Student: The target is a nucleotidyltransferase domain-containing protein from Pseudomonadota.

Target sequence: MDINEIRDVVLAWAKTEELLLKVWLFGSRVRGTERSDSDIDIAVEVQTLAGDSSAWTTFMFEKPRLQKAIEALLPMEVQLEWYGGPEETPTIHAALFERSMLIYERA

Starting nanobody, numbered sequentially: QVQLAETGGGLVQPGGARTLSCAASESVSSFRSMGWYRQAPGKPRELVAEISRDGSLKYGDSLKGRFTISRDNAANTVNLQMNNLAPEDTALYYCNAVLRINGRWYGYWGQGTQVTVSS

Here is the predicted structure of the unmutated complex.
Amino acid sequence: MDINEIRDVVLAWAKTEELLLKVWLFGSRVRGTERSDSDIDIAVEVQTLAGDSSAWTTFMFEKPRLQKAIEALLPMEVQLEWYGGPEETPTIHAALFERSMLIYERA
Amino acid sequence: QVQLAETGGGLVQPGGARTLSCAASESVSSFRSMGWYRQAPGKPRELVAEISRDGSLKYGDSLKGRFTISRDNAANTVNLQMNNLAPEDTALYYCNAVLRINGRWYGYWGQGTQVTVSS
């Protein structure tokens, strides 16, 4: 499955998830340096659900469900990462700024 | 890797008190934060209490001073003192911990301990 096919699957999935505010693809598959067995790296910005202390806490509790759902639609393993901006997630921020595909943004 | 174990749940009478404890496999002072959530059947989860590494506290909006969180470094636990319990407090209570290393975030939670307040 090439990156364009992965993009289309992830976009369709993102549209089904009210929690998701933004979704990026990044990592080796976007850079074109992947091995055949490489994961797909997906970063998400999420809303904070009522009763959660922060967007990170929402992501922490929802990650198992989100990861299971998208892994069911793709033939490779998914690295699902939280993006909380440059201060909270500087490593993810650097990776997204270097090279990524913003594939979904909620209106 | 990190393991959290809750104790102290059970059946309690209305108006009663109970202390929940969360034991961690790592030093409780090493986490960015630790806290308690609860979930009752048919309801969304909600924050009960959170203690940050620097000692800052946060409580859920509906709890209004009935619950107190503390960190006990000697016992290596984070504890929740619950007072004046009501049937509305019946829920699964579970501990969570947040670790932030080199800008990466990790979250952990236990299996939970049931608190049941008789109606």

Tutor: Nothing here is measured: structures and outcomes alike are computed predictions.

Student: What happens with S33L and G103D in the binder?

Tutor: This candidate is predicted to bind better, and both mutations are kept. In CDR3, G103 only grazes the target's E88, T89 and P90, whereas D103 rests against P90 and T91 and hydrogen-bonds to T91, including its backbone. Position 33 in CDR1 has no steady contact either way. Aspartate seems the likelier contributor, though the pair isn't separated.

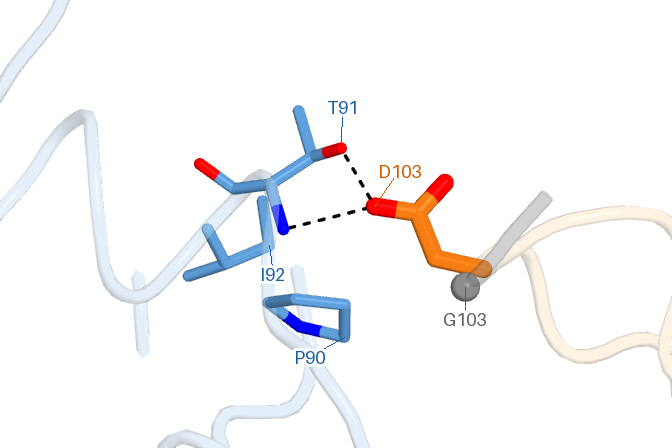
G103D beside target P90, T91 and I92, with the old side chain gray, the new one orange and target residues blue. Here and below, any dashes link polar atoms that lie close in one sampled model; the text counts only contacts that most of the models share.

Student: What about D103K?

Tutor: Computed binding goes down sharply, so D103 stays. No reliable pose emerges, leaving no new contacts to read. A long, positive side chain probably cannot replace aspartate's hydrogen bonds to the target's T91.

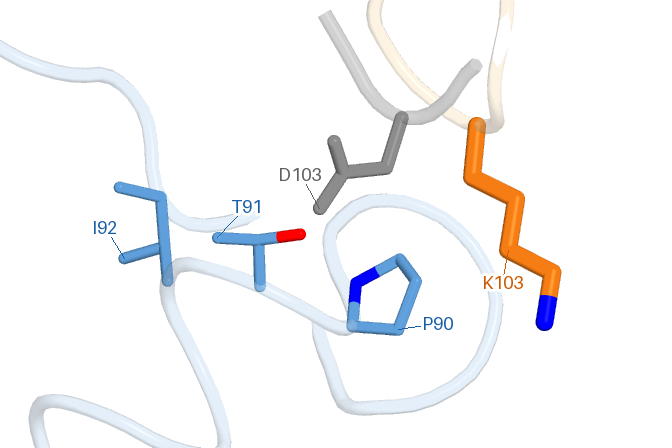
D103K with target P90, T91 and I92.

Student: And L99N with W105S, both in CDR3?

Tutor: The pair is predicted to bind better and is carried forward. W105 lies against the target's W56, W82 and E88, bonding to E88's backbone. S105 instead hydrogen-bonds to W56, touches M60, and bonds through its backbone to K63 and E81. N99 just brushes W56, where leucine had no steady contact, and binder R32 and L33 now reach W56 too. Removing the bulky ring may let the loop reseat, but neither mutation is isolated.

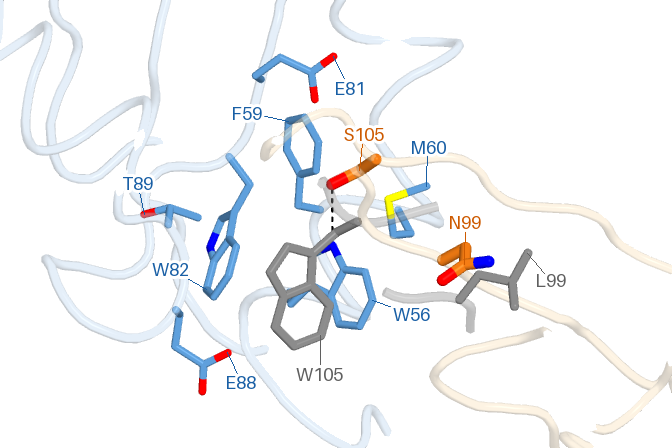
W105S and L99N near target W56, M60, E81 and W82.

Student: How does V98L fare?

Tutor: Computed binding goes up, and L98 joins the best design so far. Both side chains lie against the target's W56 and M60, so the partners are unchanged. The longer leucine plausibly fills that hydrophobic patch more snugly.

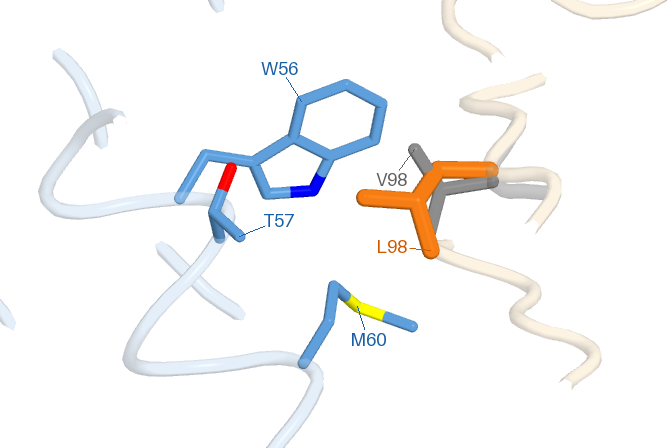
V98L against target W56, T57 and M60.

Student: Suppose we make L98I and S105T.

Tutor: That is predicted to bind far worse, and neither is kept. I98 still meets the target's W56 and M60. T105 retains the hydrogen bond to W56 but loses the backbone bonds to K63 and E81. Both new residues branch next to the backbone, which could crowd the loop; either might be responsible.

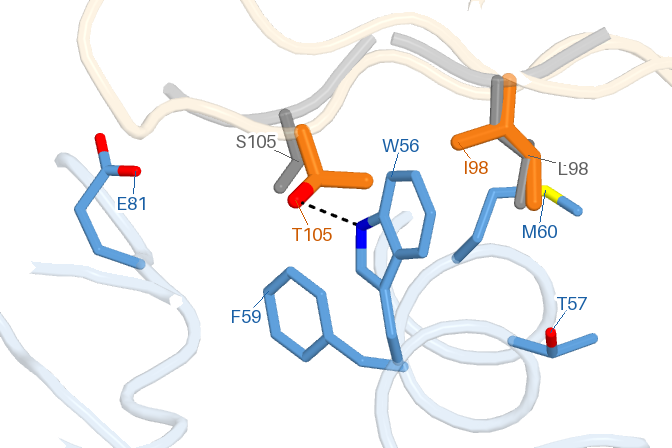
S105T and L98I near target W56, M60 and E81.

Student: What do R32I and R100T do?

Tutor: Computed binding goes down, so both arginines stay. Position 32 touches the target's W56 either way. R100 spans W56, W82 and E88, making a salt bridge with E88 and a hydrogen bond to its backbone; T100 keeps only W56. Lost reach and charge are a likely cause, though R32I may contribute.

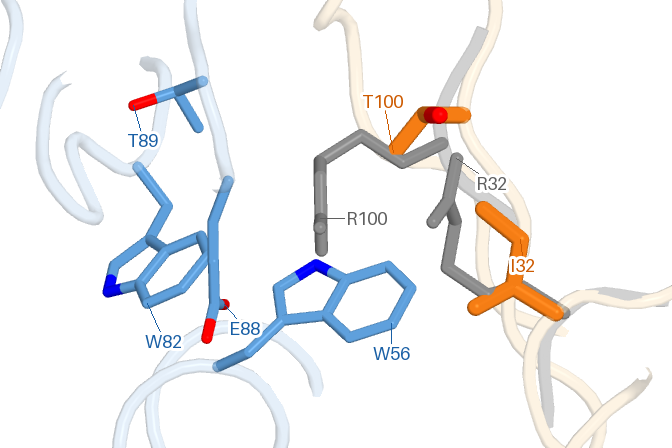
R100T and R32I with target W56, W82 and E88.

Student: And N96I?

Tutor: Predicted binding is about the same, and N96 remains. Asparagine and isoleucine both merely skim the target's F61, so extra hydrophobicity apparently finds little to bury.

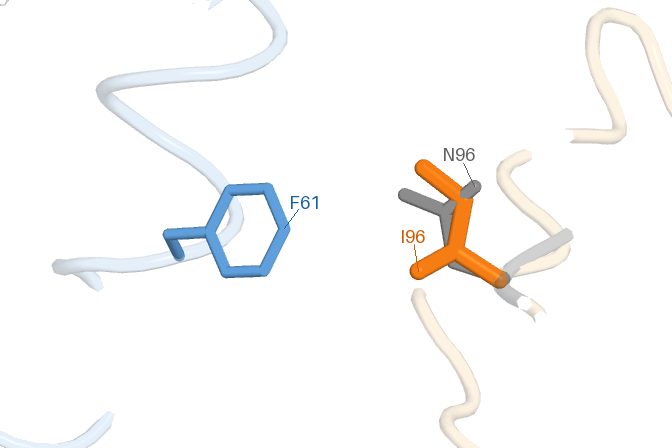
N96I beside target F61.

Student: What comes of G107L?

Tutor: It is predicted to bind much worse and is dropped. Glycine hardly reaches the target's M60, while leucine presses against M60 and F61. However, binder Y94 loses F61 and R100 loses W82. The added bulk may displace its neighbors, so a new hydrophobic contact need not be a gain.

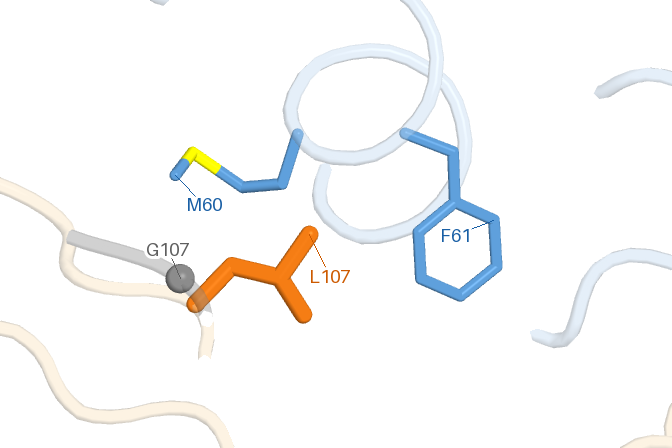
G107L beside target M60 and F61.

Student: How about D103S?

Tutor: Computed binding falls, so aspartate stays. In the best design so far, D103 contacts the target's T89, T91 and I92 and hydrogen-bonds to the backbone of T91 and I92. Serine still touches those last residues but loses the bonds. A carboxylate is well suited to accepting hydrogen bonds from backbone NH groups, which may explain the difference.

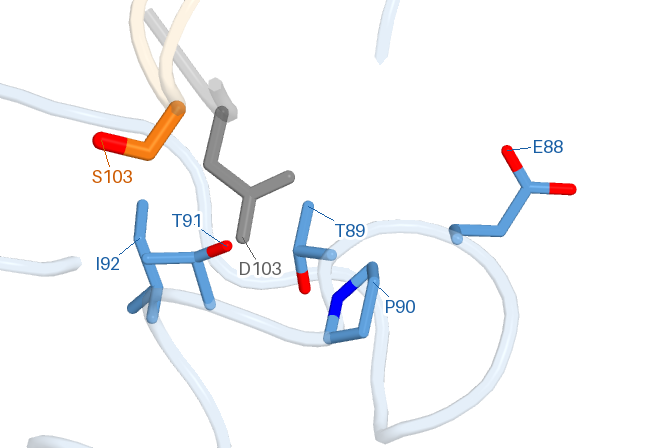
D103S along the target stretch from E88 to I92.

Student: And D103N together with G107S?

Tutor: Predicted binding is far worse; both are discarded. Asparagine has nearly aspartate's shape, yet it touches the target's T91 and I92 without the backbone bonds. S107 leans on M60, and binder S105 loses its bond to K63. Missing charge at 103, crowding at 107 or both could be the cause.

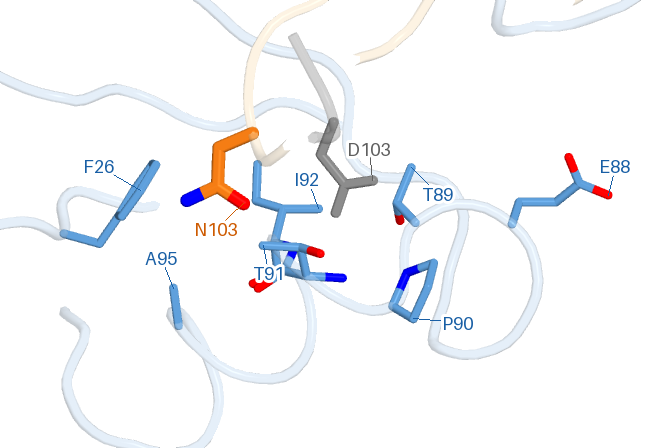
D103N with target residues including T89, T91 and I92.

Student: What about R32E with D103T?

Tutor: This candidate is predicted to bind worse and is set aside. E32 still touches the target's W56, as arginine does. T103 stays against T91 and I92 but gives up the backbone hydrogen bonds, as serine does. That fits a preference for aspartate, although the charge reversal at 32 may also matter.

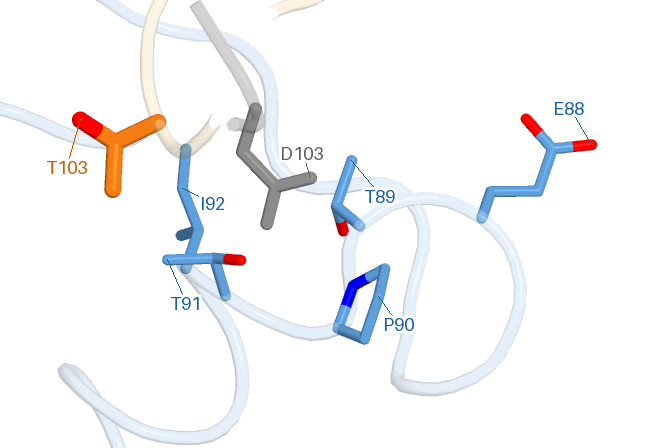
D103T near target T89, T91 and I92.

Student: Take K58L and S105P.

Tutor: Computed binding drops steeply, and neither is adopted. In CDR2, K58 lies along the target's S53 and bonds to its backbone, whereas leucine scarcely reaches it. P105 contacts W56, M60, W82 and T89 but makes none of serine's hydrogen bonds. Both sites lose polar interactions, so the cost can't be assigned to one.

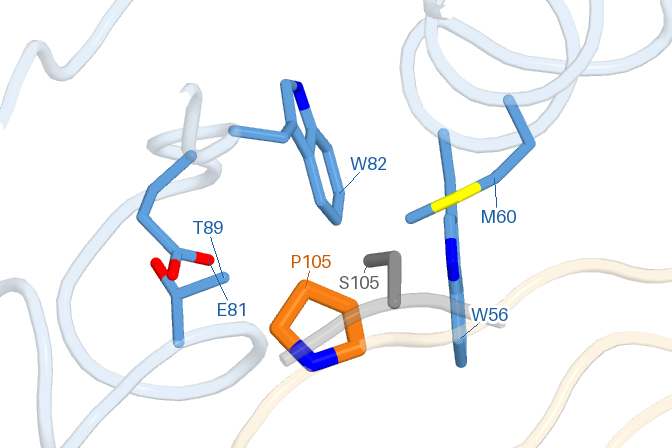
S105P among target W56, M60, W82 and T89.

Student: What does S105L do?

Tutor: It is predicted to bind far worse, so serine stays. Leucine sits against the target's W56, M60 and W82, but the hydrogen bonds vanish, and binder L33 and R100 lose W56. Despite its hydrophobic neighbors, this spot seems to suit a small polar residue.

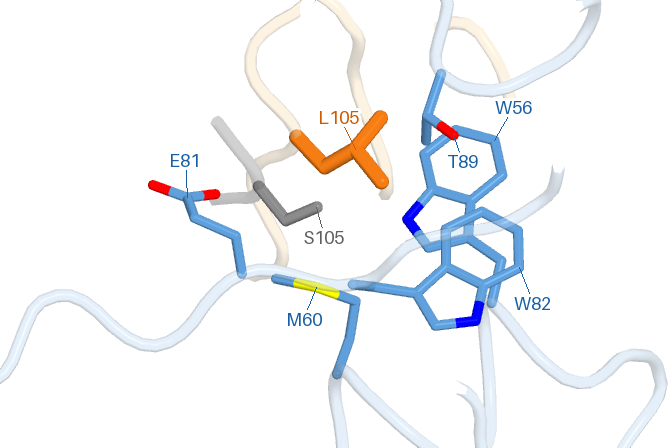
S105L among target W56, M60 and W82.

Student: And L98I with R100H?

Tutor: Computed binding goes down a long way, and both are rejected. I98 keeps the target's W56 and M60 and adds T57. The shorter, mostly neutral H100 holds only W56, losing W82 and E88. Binder R32 picks up a salt bridge to E88, evidently without making up the loss. Isoleucine may share the cost.

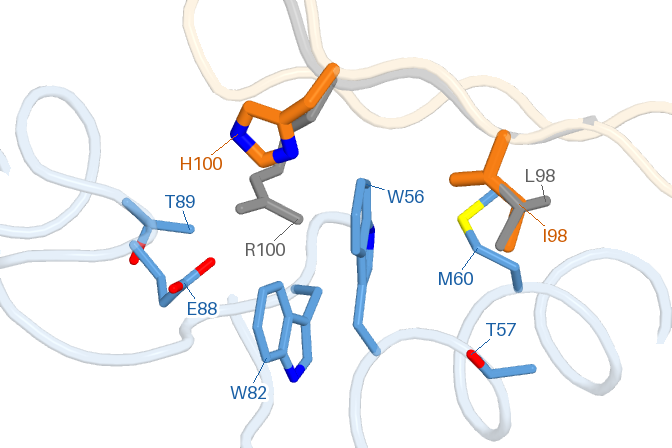
R100H and L98I near target W56, M60, W82 and E88.

Student: How does R104E turn out?

Tutor: Predicted binding is much worse, so R104 remains. This CDR3 arginine hydrogen-bonds to the target's Q79 and lies against E81, while glutamate has no steady contact. Repulsion from the negative E81 is a reasonable inference.

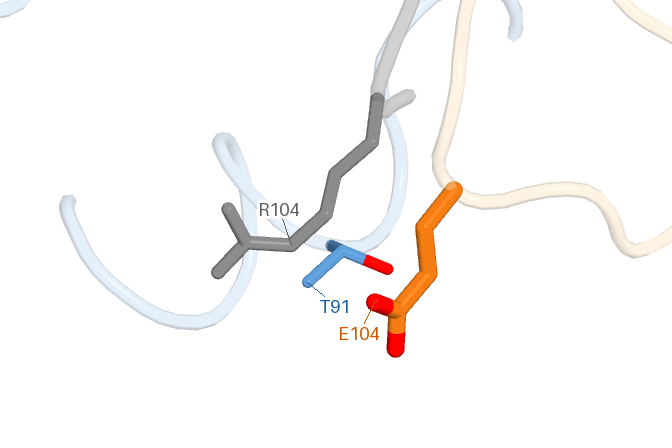
R104E with target T91, the old binder laid onto the new pose.

Student: What about S105P alone?

Tutor: It is predicted to bind far worse and isn't kept. Proline contacts the target's W56, F59 and M60, but with no hydroxyl or backbone NH it loses serine's hydrogen bonds. A large drop therefore doesn't require K58L.

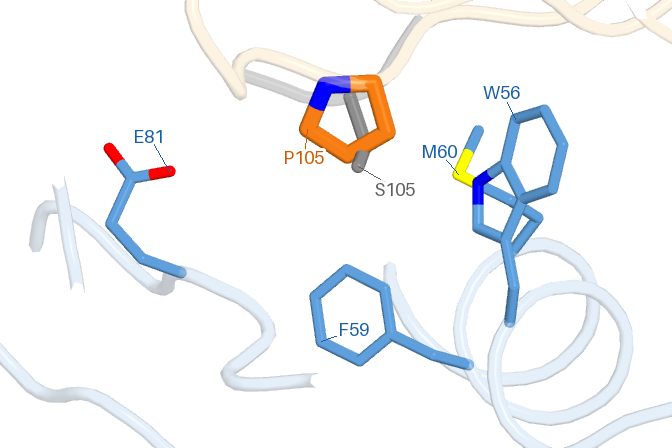
S105P near target W56, F59, M60 and E81.

Student: And L98S?

Tutor: Computed binding falls sharply, and leucine stays. Serine still touches the target's W56 but no longer M60, probably leaving the hydrophobic patch underfilled.

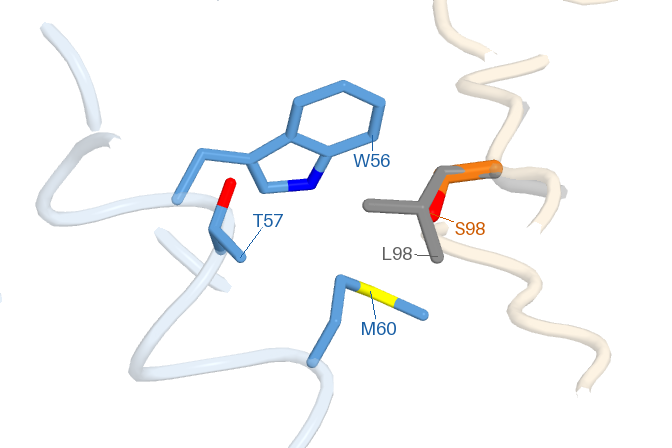
L98S beside target W56, T57 and M60.

Student: What happens with N96V and S105Q?

Tutor: The pair is predicted to bind worse and is left out. V96 skims the target's F61 just as asparagine does. Q105 touches M60 and W82 and bonds to W82's backbone, but loses the bonds to W56, K63 and E81. Since N96I changes little, glutamine is the likelier cause, suggesting polarity alone isn't enough.

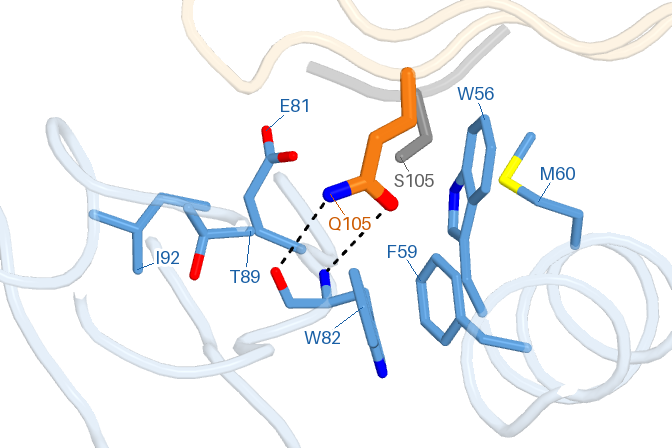
S105Q near target W56, M60, E81 and W82.

Student: And K58R?

Tutor: Computed binding is essentially unchanged, so K58 is retained. Arginine, also long and positive, rests on the target's S53 and bonds to its backbone just as lysine does.

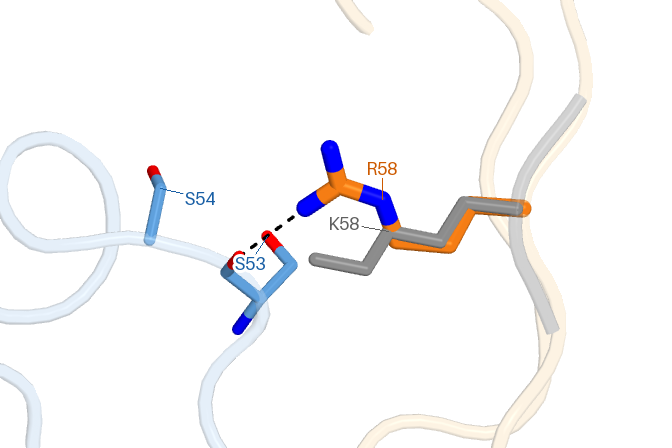
K58R beside target S53 and S54.

Student: Which design is best overall?

Tutor: The one carrying S33L, V98L, L99N, G103D and W105S. It is predicted to bind far better than the start, with a confidently modelled interface.

Final sequence: QVQLAETGGGLVQPGGARTLSCAASESVSSFRLMGWYRQAPGKPRELVAEISRDGSLKYGDSLKGRFTISRDNAANTVNLQMNNLAPEDTALYYCNALNRINDRSYGYWGQGTQVTVSS

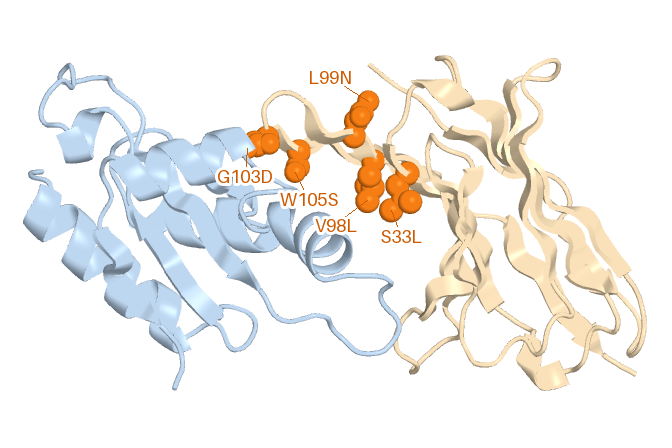
The whole final complex, target pale blue and binder pale orange, with side chains that differ from the start as orange spheres.

Student: What does this target want from a binder?

Tutor: The predictions favor covering its hydrophobic W56, M60 and F61 while making well-placed polar contacts nearby. In CDR3, that means leucine at 98 against W56 and M60, aspartate at 103 for the backbone of T91 and I92, and a small serine at 105 bonding to W56, K63 and E81. Arginine suits 104, beside Q79 and E81, and probably 100, reaching W82 and E88.

The binder's framework residues Y37, R45, Y94 and W109 cover the target's F61, with R45 also forming salt bridges to D52 and E62, though none is varied here. Binder position 58 accepts lysine or arginine, and 96 tolerates isoleucine.

The predictions disfavor replacing D103, shrinking L98, a negative charge at 104, proline or bulk at 105, and a large side chain in place of G107.